# Mutations in a minibinder against an AIG2-like domain protein

The site on this gamma-glutamylcyclotransferase AIG2-like domain-containing protein from Actinomycetes posed a mixed chemical problem. Aliphatic and aromatic side chains lay among acidic residues and loops with exposed backbone, so an 81-residue minibinder had to cover nonpolar surface without stranding polar groups away from water. All structures here were modeled, and every effect on binding is a prediction drawn from them, not a measurement.

Target sequence: MSELLFSYGTLRQSGVQQALFGRAVPTVADVLPGYRVDVVVITDPEVIAQSGSDRHPILRRGADGDAVDGACLELTPDELAAADAYEVDDYVRVAVTLGSGRNAWVYVAGEDAA

Starting binder sequence: MSERGRGREREREMYRFLREMYEFLLGLSDEIDYVGRQYDYLKANEGSLSPEERRLYEEYRRILEIYKMAIAFLLRFFPIN

Modelled complex:
């Protein structure tokens, strides 16, 4: 049984896929309507130290005309569980309908879970 | 600079180093894909490897193992979304 995960981040890169899943995962381009990616510039040294970055992409509900480009990965349930274990605690996985009509999972900020 | 301030500065330097290492390793995707393909070929012919081919097989296996372990460690610190 396969699960579909829409990625707008580094899950699309073969190095990450190999480390998480032990295989390269074919990706299929798609869009997530109704969302936008914001970039929050973090200047608090404590937050930067915890995250390792002064910039955090954040997937947020947007206006009806907004959309996010990304790609879908077909994963087994065990692979999806591995992705959950590795994703930083600030994100949660939610179900969405993509521009193609496909139903998929996506990671969003915990405070923005729909 | 207080002790707490020095501790925070060392922590920030460590995370900056980890980020740079992560980005560097992700930038080697083409190189790692090449090594992976060579390893797969050698593994498929494992029963008939020459001594030189066996040396390369073990070398590529180690490179892949180290790369995967390094990325897996770094993924604990950075979002994958």

The binder approached the site with two helices and a C-terminal loop. Each mutant was made from, and compared with, the baseline, meaning the best design up to that point. All mutations were in the binder.

## L26F

L26F was predicted to diminish binding. The original leucine, in the first helix, rested against target Q13. The mutant could not be placed reliably on the target, so whether the larger, more rigid ring crowded that spot remained unknown. The starting design stayed as the baseline.

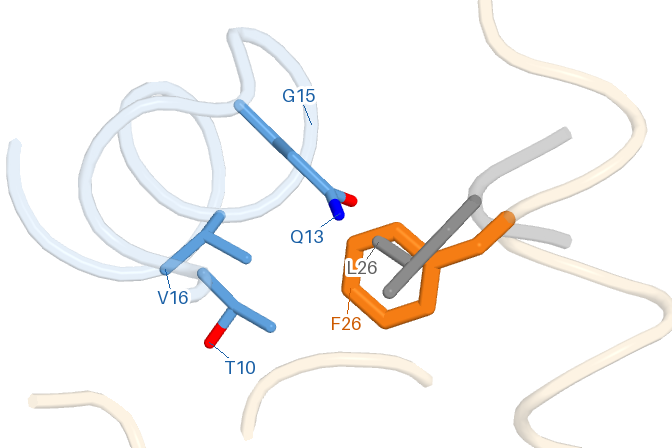
L26F is shown near target T10, Q13, G15 and V16, with the old side chain gray, the new one orange and target residues blue. Each close-up shows one of several predicted models, with close polar atoms joined by dashes; the description keeps to bonds found in a majority of the models.

## Y15M, Y22Q and F77H

Together, Y15M, Y22Q and F77H were expected to hurt. In the first helix, Y15 had lain against target A49, Q50 and G52, and Y22 had hydrogen-bonded to target T10. F77, in the second helix, had only grazed target S51 and V88. Losing aromatic surface may have mattered, but the mutant's position was too uncertain to show this, and it was dropped.

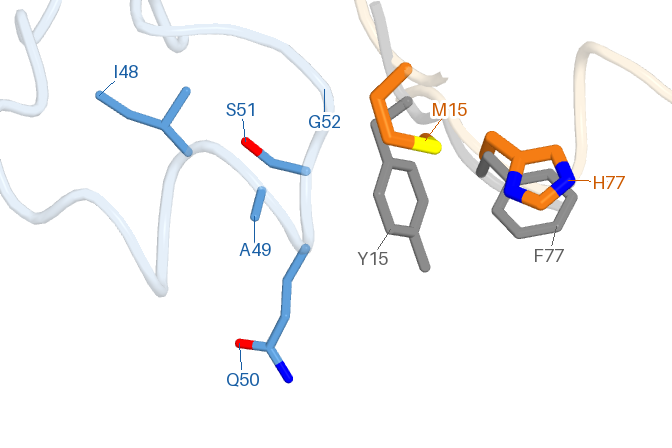
Y15M and F77H are shown with target I48, A49, Q50, S51 and G52.

## Y67Q and F78T

The pair Y67Q and F78T was predicted to diminish binding sharply. Y67, in the second helix, had covered target G15, where the absence of a side chain lets a ring approach the backbone. F78, in the terminal loop, had lightly touched target S51, G52 and V88. Both rings gave way to smaller polar groups, but no dependable model of the complex emerged to explain the loss. Neither mutation was kept.

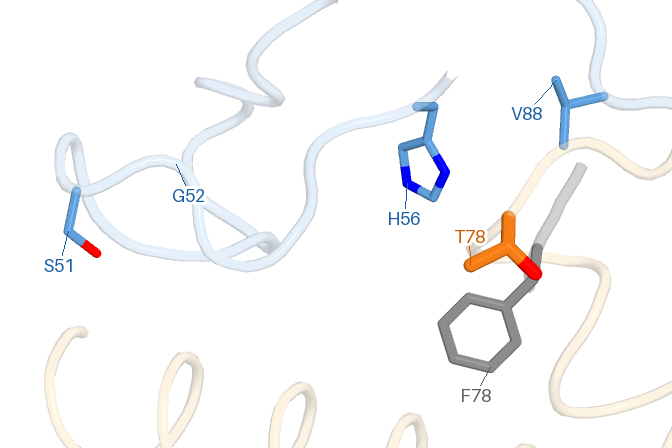
F78T is shown beside target S51, G52, H56 and V88.

## A72L

A72L was predicted to boost binding greatly. Alanine at this second-helix position had scarcely reached target A19 and Y86, whereas leucine packed against both and against target L20. The longer, branched side chain probably filled a hydrophobic space that a methyl group had left open.

Contacts also shifted farther away. Binder Y15 left target Q50, met target I48 and D54, and hydrogen-bonded to the latter. Binder R12 and K68 lost their packing against target A49 and Q18, respectively. The gain belonged to this single mutation, though some of it may have come through these rearrangements. The mutant became the baseline.

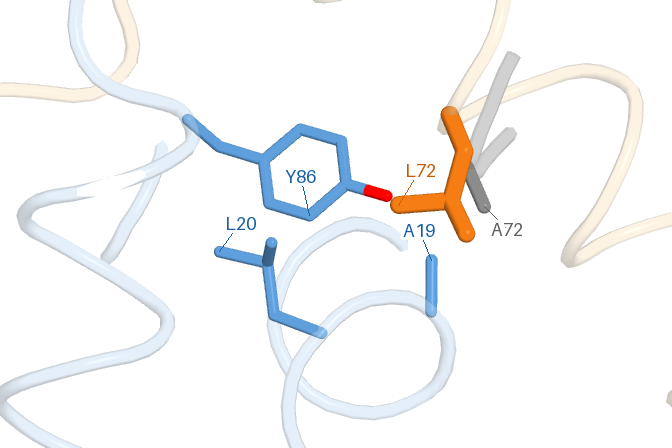
A72L is shown with target A19, L20 and Y86.

## G36A, I71M and N81H

Combining G36A, I71M and N81H was expected to help. In the first helix, G36 had no stable partner, while alanine, a better helix former, brushed target Q18. In the second helix, the flexible M71 kept isoleucine's contact with target A19 and also reached target V16. At the C terminus, H81 preserved asparagine's backbone hydrogen bonds to target S7, Y8, G9 and E87. It gave up a hydrogen bond to target Y91 but gained packing and a side-chain bond with target E87.

Elsewhere, binder S29 bonded to the backbone of target G15, and binder L75 and I80 met target V16 and Y86, respectively. Binder Y15 lost target I48 and D54. Broader nonpolar coverage was a plausible cause of the gain, although no mutation could be credited alone. All three entered the baseline.

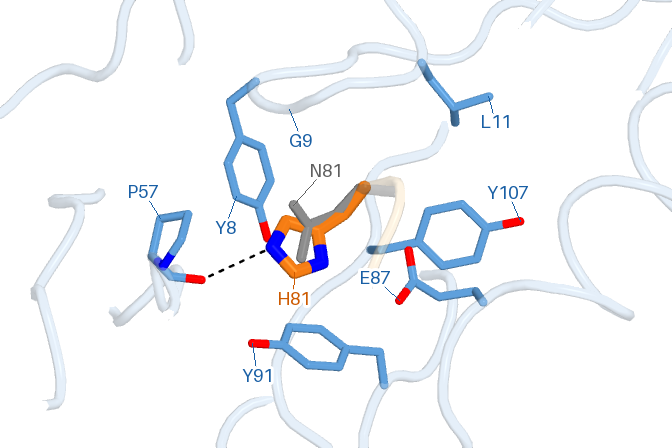
N81H is shown among target Y8, G9, E87, Y91 and Y107.

## D33V and H81N

D33V, joined by the reversion H81N, was predicted to boost binding. In the first helix, D33 had hydrogen-bonded to target S14, while valine only skimmed target S14 and A24. The restored N81 kept the terminal backbone bonds and the packing against target Y8 and Y107, but lacked histidine's side-chain contacts with target E87 and Y91.

Binder S29 and I32 settled against target S14 and Q18, respectively, binder P79 moved from target V88 to Y91, and binder I80 left target Y86. Since the mutated residues themselves lost contacts, the benefit may have been indirect, with removal of a strongly hydrated carboxylate letting the first helix sit closer. This mutant became the baseline.

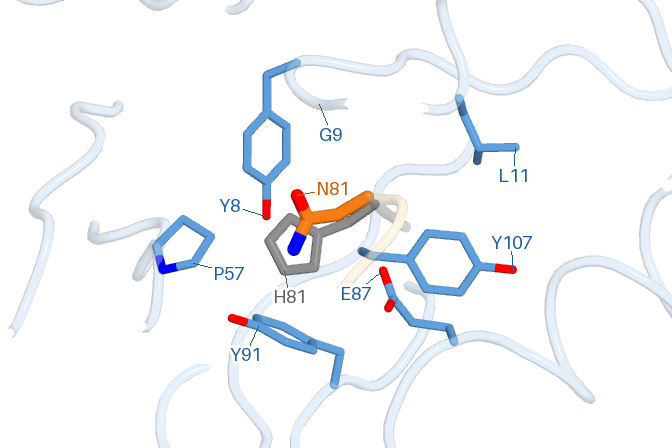
H81N is shown among target Y8, G9, E87, Y91 and Y107.

## Y15Q and L72F

The mutant carrying Y15Q and L72F was predicted to diminish binding. Binder Y15 had packed against target D54 in this baseline, and glutamine hardly reached it. F72 met target A19, L20 and Y86, just as leucine had. The cost could have come from the lost tyrosine packing or from a flat ring fitting less well than leucine. The baseline was retained.

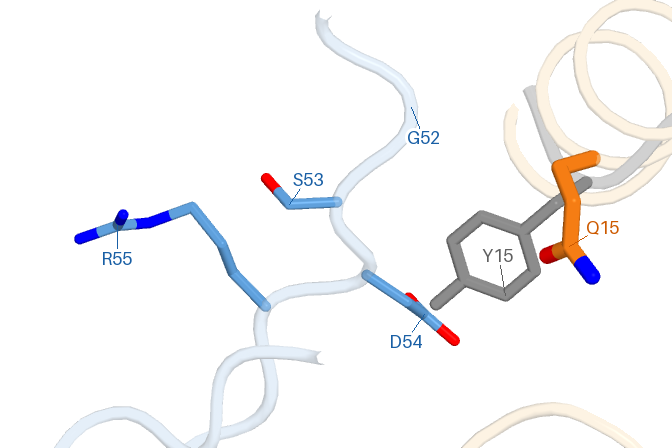
Y15Q is shown beside target G52, S53, D54 and R55.

## L26F and N81S

Pairing L26F with N81S was expected to hurt. F26 kept leucine's contacts with target T10 and Q13 and added target V16. S81 held on to target S7 and G9, but its other hydrogen bonds moved from target Y8 and E87 to T10 and L11, and it no longer touched target Y107.

Binder Y22 and I80 both lost their hydrogen bonds to target T10. The terminus thus appeared to have slipped along the target's backbone at its neighbors' expense, though the new ring could also have contributed. Both mutations were discarded.

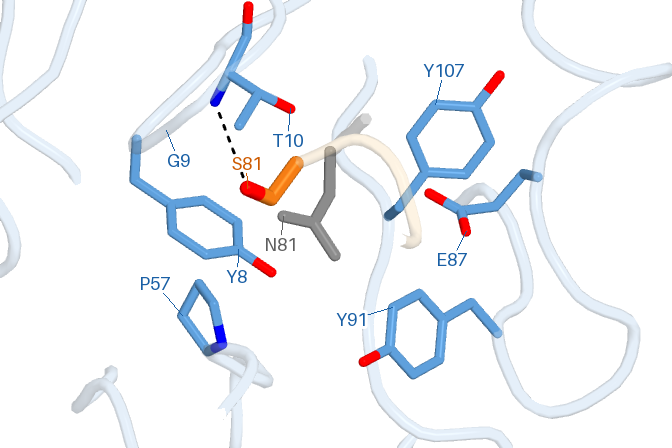
N81S is shown with target Y8, G9, T10, E87 and Y107.

## I80E

On its own, I80E was predicted to diminish binding severely. This loop isoleucine had nestled against target L11, A83 and E87 while its backbone hydrogen-bonded to target T10, L11 and E87. Glutamate lost all of that and merely lay against target T10. The backbone bond from binder N81 to target E87 also disappeared.

Burying a carboxylate among nonpolar groups and beside another acid is costly, which probably drove the side chain out and disturbed the backbone with it. Isoleucine was kept.

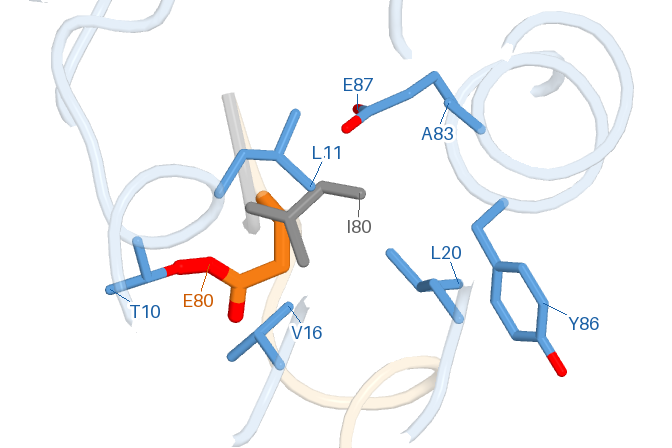
I80E is shown among target T10, L11, A83, Y86 and E87.

## M71N

M71N was expected to hurt a great deal. Methionine had spanned target V16 and A19, while asparagine reached only the alanine. A short, polar amide was probably a poor cover for this nonpolar face of the target helix, and a new contact between binder R12 and target Q50 did not compensate. The baseline kept M71.

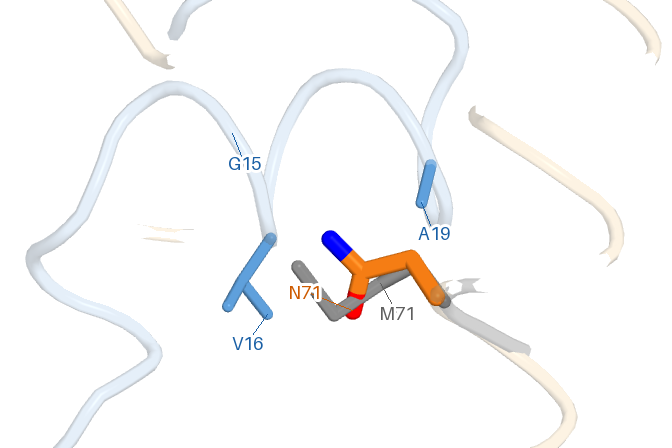
M71N is shown next to target G15, V16 and A19.

## R19K

R19K was predicted to leave binding essentially unchanged. The first-helix arginine had formed a salt bridge with target D54, and lysine instead hydrogen-bonded to the backbone of target S53. Either the two polar contacts were of similar value or neither contributed much. Arginine stayed in the baseline.

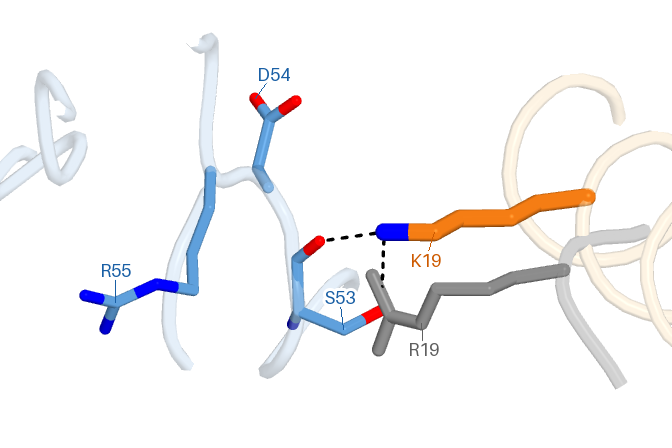
R19K is shown near target S53, D54 and R55.

## L26F, L72F and N81E

In combination, L26F, L72F and N81E were predicted to diminish binding greatly. F26 again added target V16, while F72 kept target A19 and L20 but lost Y86. Much like serine, E81 shifted backbone bonds from target Y8 and E87 to T10 and L11.

Binder Y22 and I80 again lost their bonds to target T10, and binder P79 moved from target Y91 to V88. Repulsion from target E87 may have added to the cost, but charge was not needed for the shift, since neutral serine had shown it too. The baseline stood.

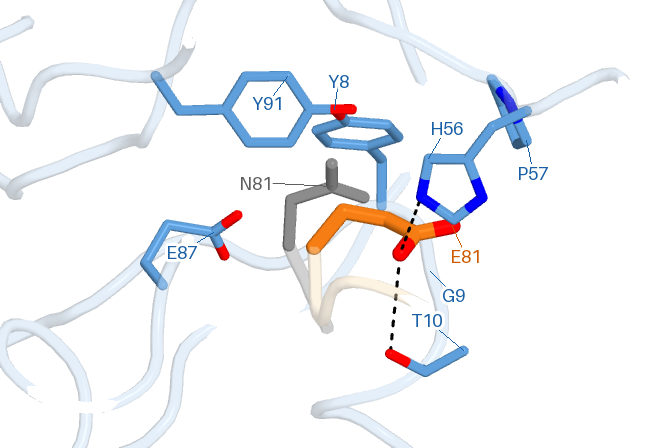
N81E is shown with target Y8, G9, T10, E87 and Y91.

## R19Y, Y22S and L72F

R19Y, Y22S and L72F were together expected to hurt badly. Y19 gave up the salt bridge to target D54 for a glancing contact with target G52. S22 retained neither the packing nor the hydrogen bond that tyrosine had made with target T10. F72 kept leucine's partners, but binder M71 lost target V16 and binder L75 lost target L20, suggesting that the ring might have displaced its neighbors. With losses on both helices, the cause could not be isolated, and the mutant was set aside.

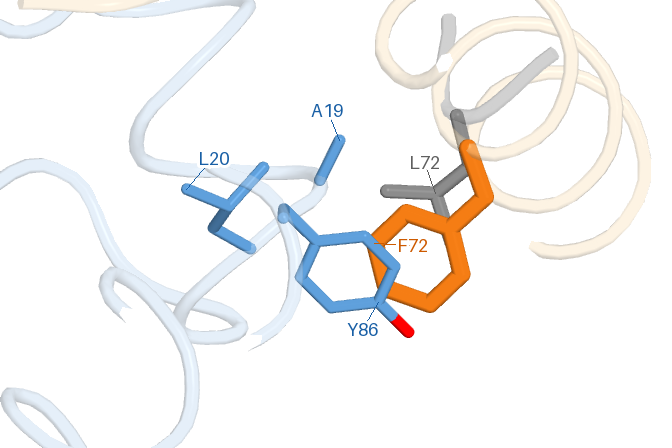
L72F is shown against target A19, L20 and Y86.

## K68I, L72A and N81H

Introducing K68I, L72A and N81H was predicted to diminish binding steeply. In the second helix, I68 touched target A19 as lysine had, while A72 kept only target Y86 and gave up A19 and L20. H81 regained its side-chain contacts with target E87 and Y91. Binder M71 and I32 lost target V16 and Q18, respectively. Given the large effect of A72L alone, its reversal was the likeliest cause. None of these mutations was carried forward.

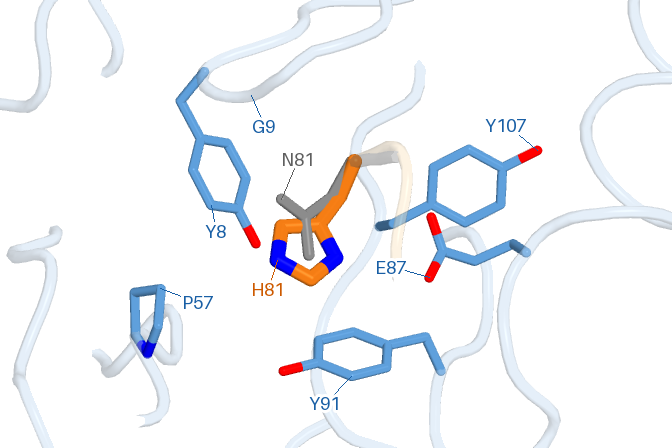
N81H is shown beside target Y8, G9, P57, E87, Y91 and Y107.

## D30Q and P79H

D30Q with P79H was expected to hurt. Position 30, in the first helix, only grazed target S14 with either side chain. In the loop, H79 kept proline's contact with target Y91 and added target D90, but binder N81 lost its backbone bond to target G9 and its packing against target Y107. Proline's restricted backbone may have helped to position the terminus. The baseline did not change.

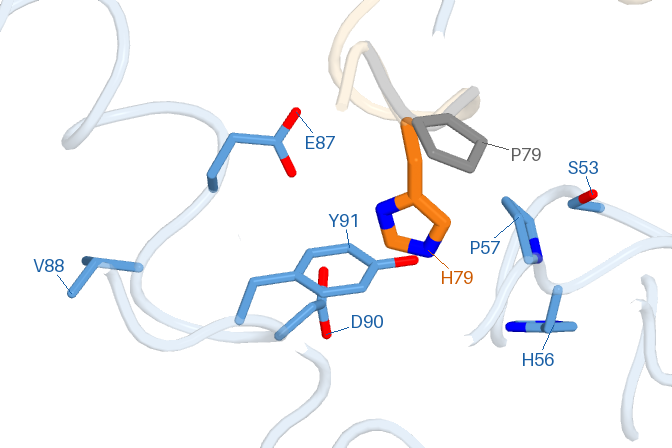
P79H is shown near target E87, V88, D90 and Y91.

## Y15E and N81W

Y15E and N81W were jointly predicted to diminish binding. E15 touched target G52 and S53 but put a negative charge near target D54, where tyrosine had packed. W81 reached target L11, A83 and Y91 while losing its packing against target Y8 and its backbone bond to target E87.

Binder I80, in turn, lost target A83 and its own bond to target E87, so the bulky indole may have competed for its space. Either crowding or charge repulsion could have explained the outcome, and neither mutation was kept.

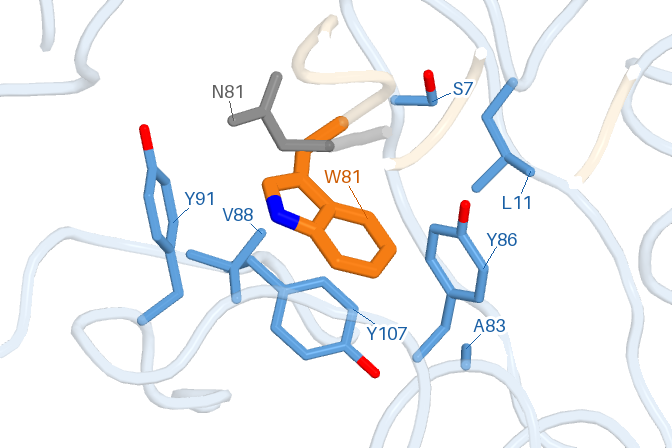
N81W is shown among target S7, L11, A83, Y91 and Y107.

## E31P

E31P was expected neither to help nor to hurt. This first-helix position had no lasting target contact before or after, although the adjacent binder I32 lost target Q18. Proline usually strains a helix, and the contacts did not explain why it was tolerated here. The baseline kept glutamate.

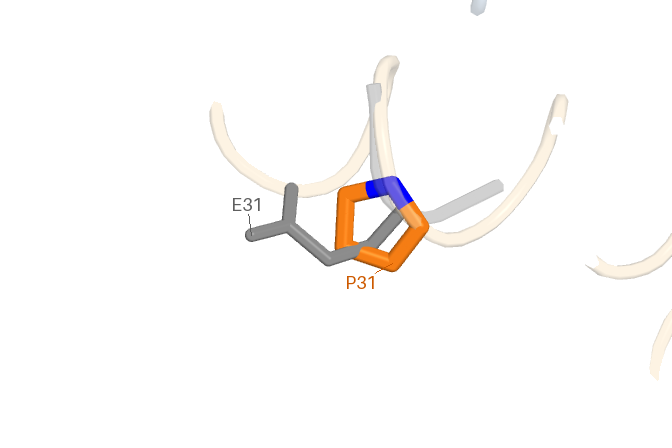
E31P is shown with no target residue near enough to draw.

## R12V and V33I

Predicted binding stayed about level with R12V and V33I. Position 12, in the first helix, had no steady partner in either form. I33 packed against target S14 and Q18, but binder S29 and I32 lost their packing on those same residues. The larger side chain seemed to redistribute contact without adding to it, and the baseline was retained.

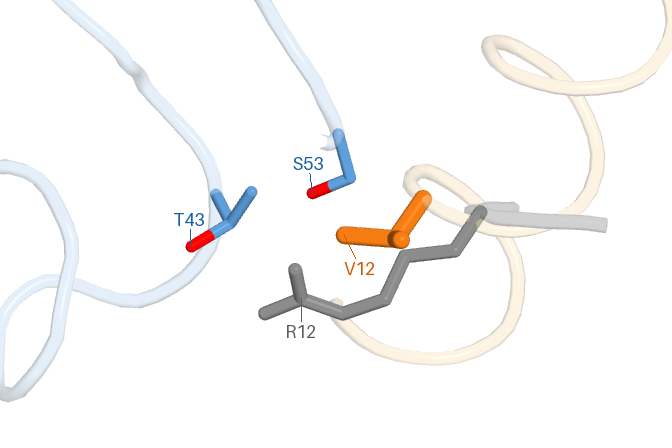
R12V is shown with target T43 and S53.

## The final design: D33V, G36A, I71M and A72L

The best design overall carried D33V, G36A, I71M and A72L, which together were predicted to boost binding greatly over the start.

Final binder sequence: MSERGRGREREREMYRFLREMYEFLLGLSDEIVYVARQYDYLKANEGSLSPEERRLYEEYRRILEIYKMAMLFLLRFFPIN

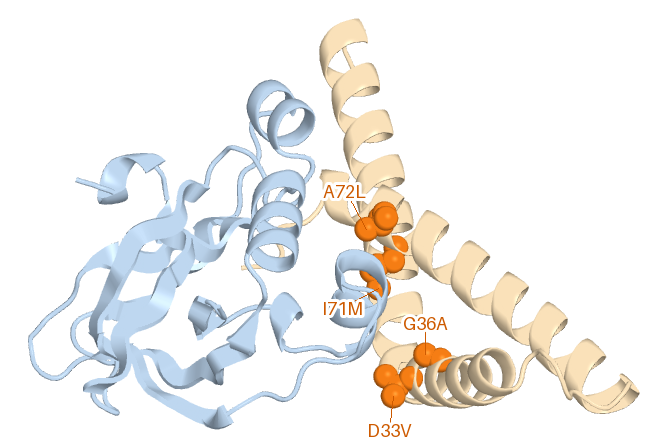
The final complex is shown with the target pale blue, the binder pale orange and side chains that differ from the start as orange spheres.

## What the target wanted

The predictions favored nonpolar side chains on the binder's second helix, with L72 against target A19, L20 and Y86 and M71 across target V16 and A19, flanked by binder Y67 and L75. Alanine at 72 and asparagine at 71 were strongly disfavored. Phenylalanine at 72 appeared only in poorer mutants, though never alone.

In the terminal loop, they favored a hydrophobic I80 against target L11, A83 and E87, with the backbone of binder residues 80 and 81 bonded to target S7 through L11 and to E87. Asparagine and histidine at 81 both preserved that pattern, and proline at 79 may have supported it. Mutants with serine, glutamate or tryptophan at 81 altered it, and glutamate at 80 was the clearest thing to avoid.

Evidence on the first helix was less direct, but it favored leucine over phenylalanine at 26 and keeping tyrosine at 15 and 22. An acid at 15, beside target D54, looked unwise. The predictions allowed more freedom at the outlying positions 12 and 31, and accepted arginine or lysine at 19 and valine or isoleucine at 33.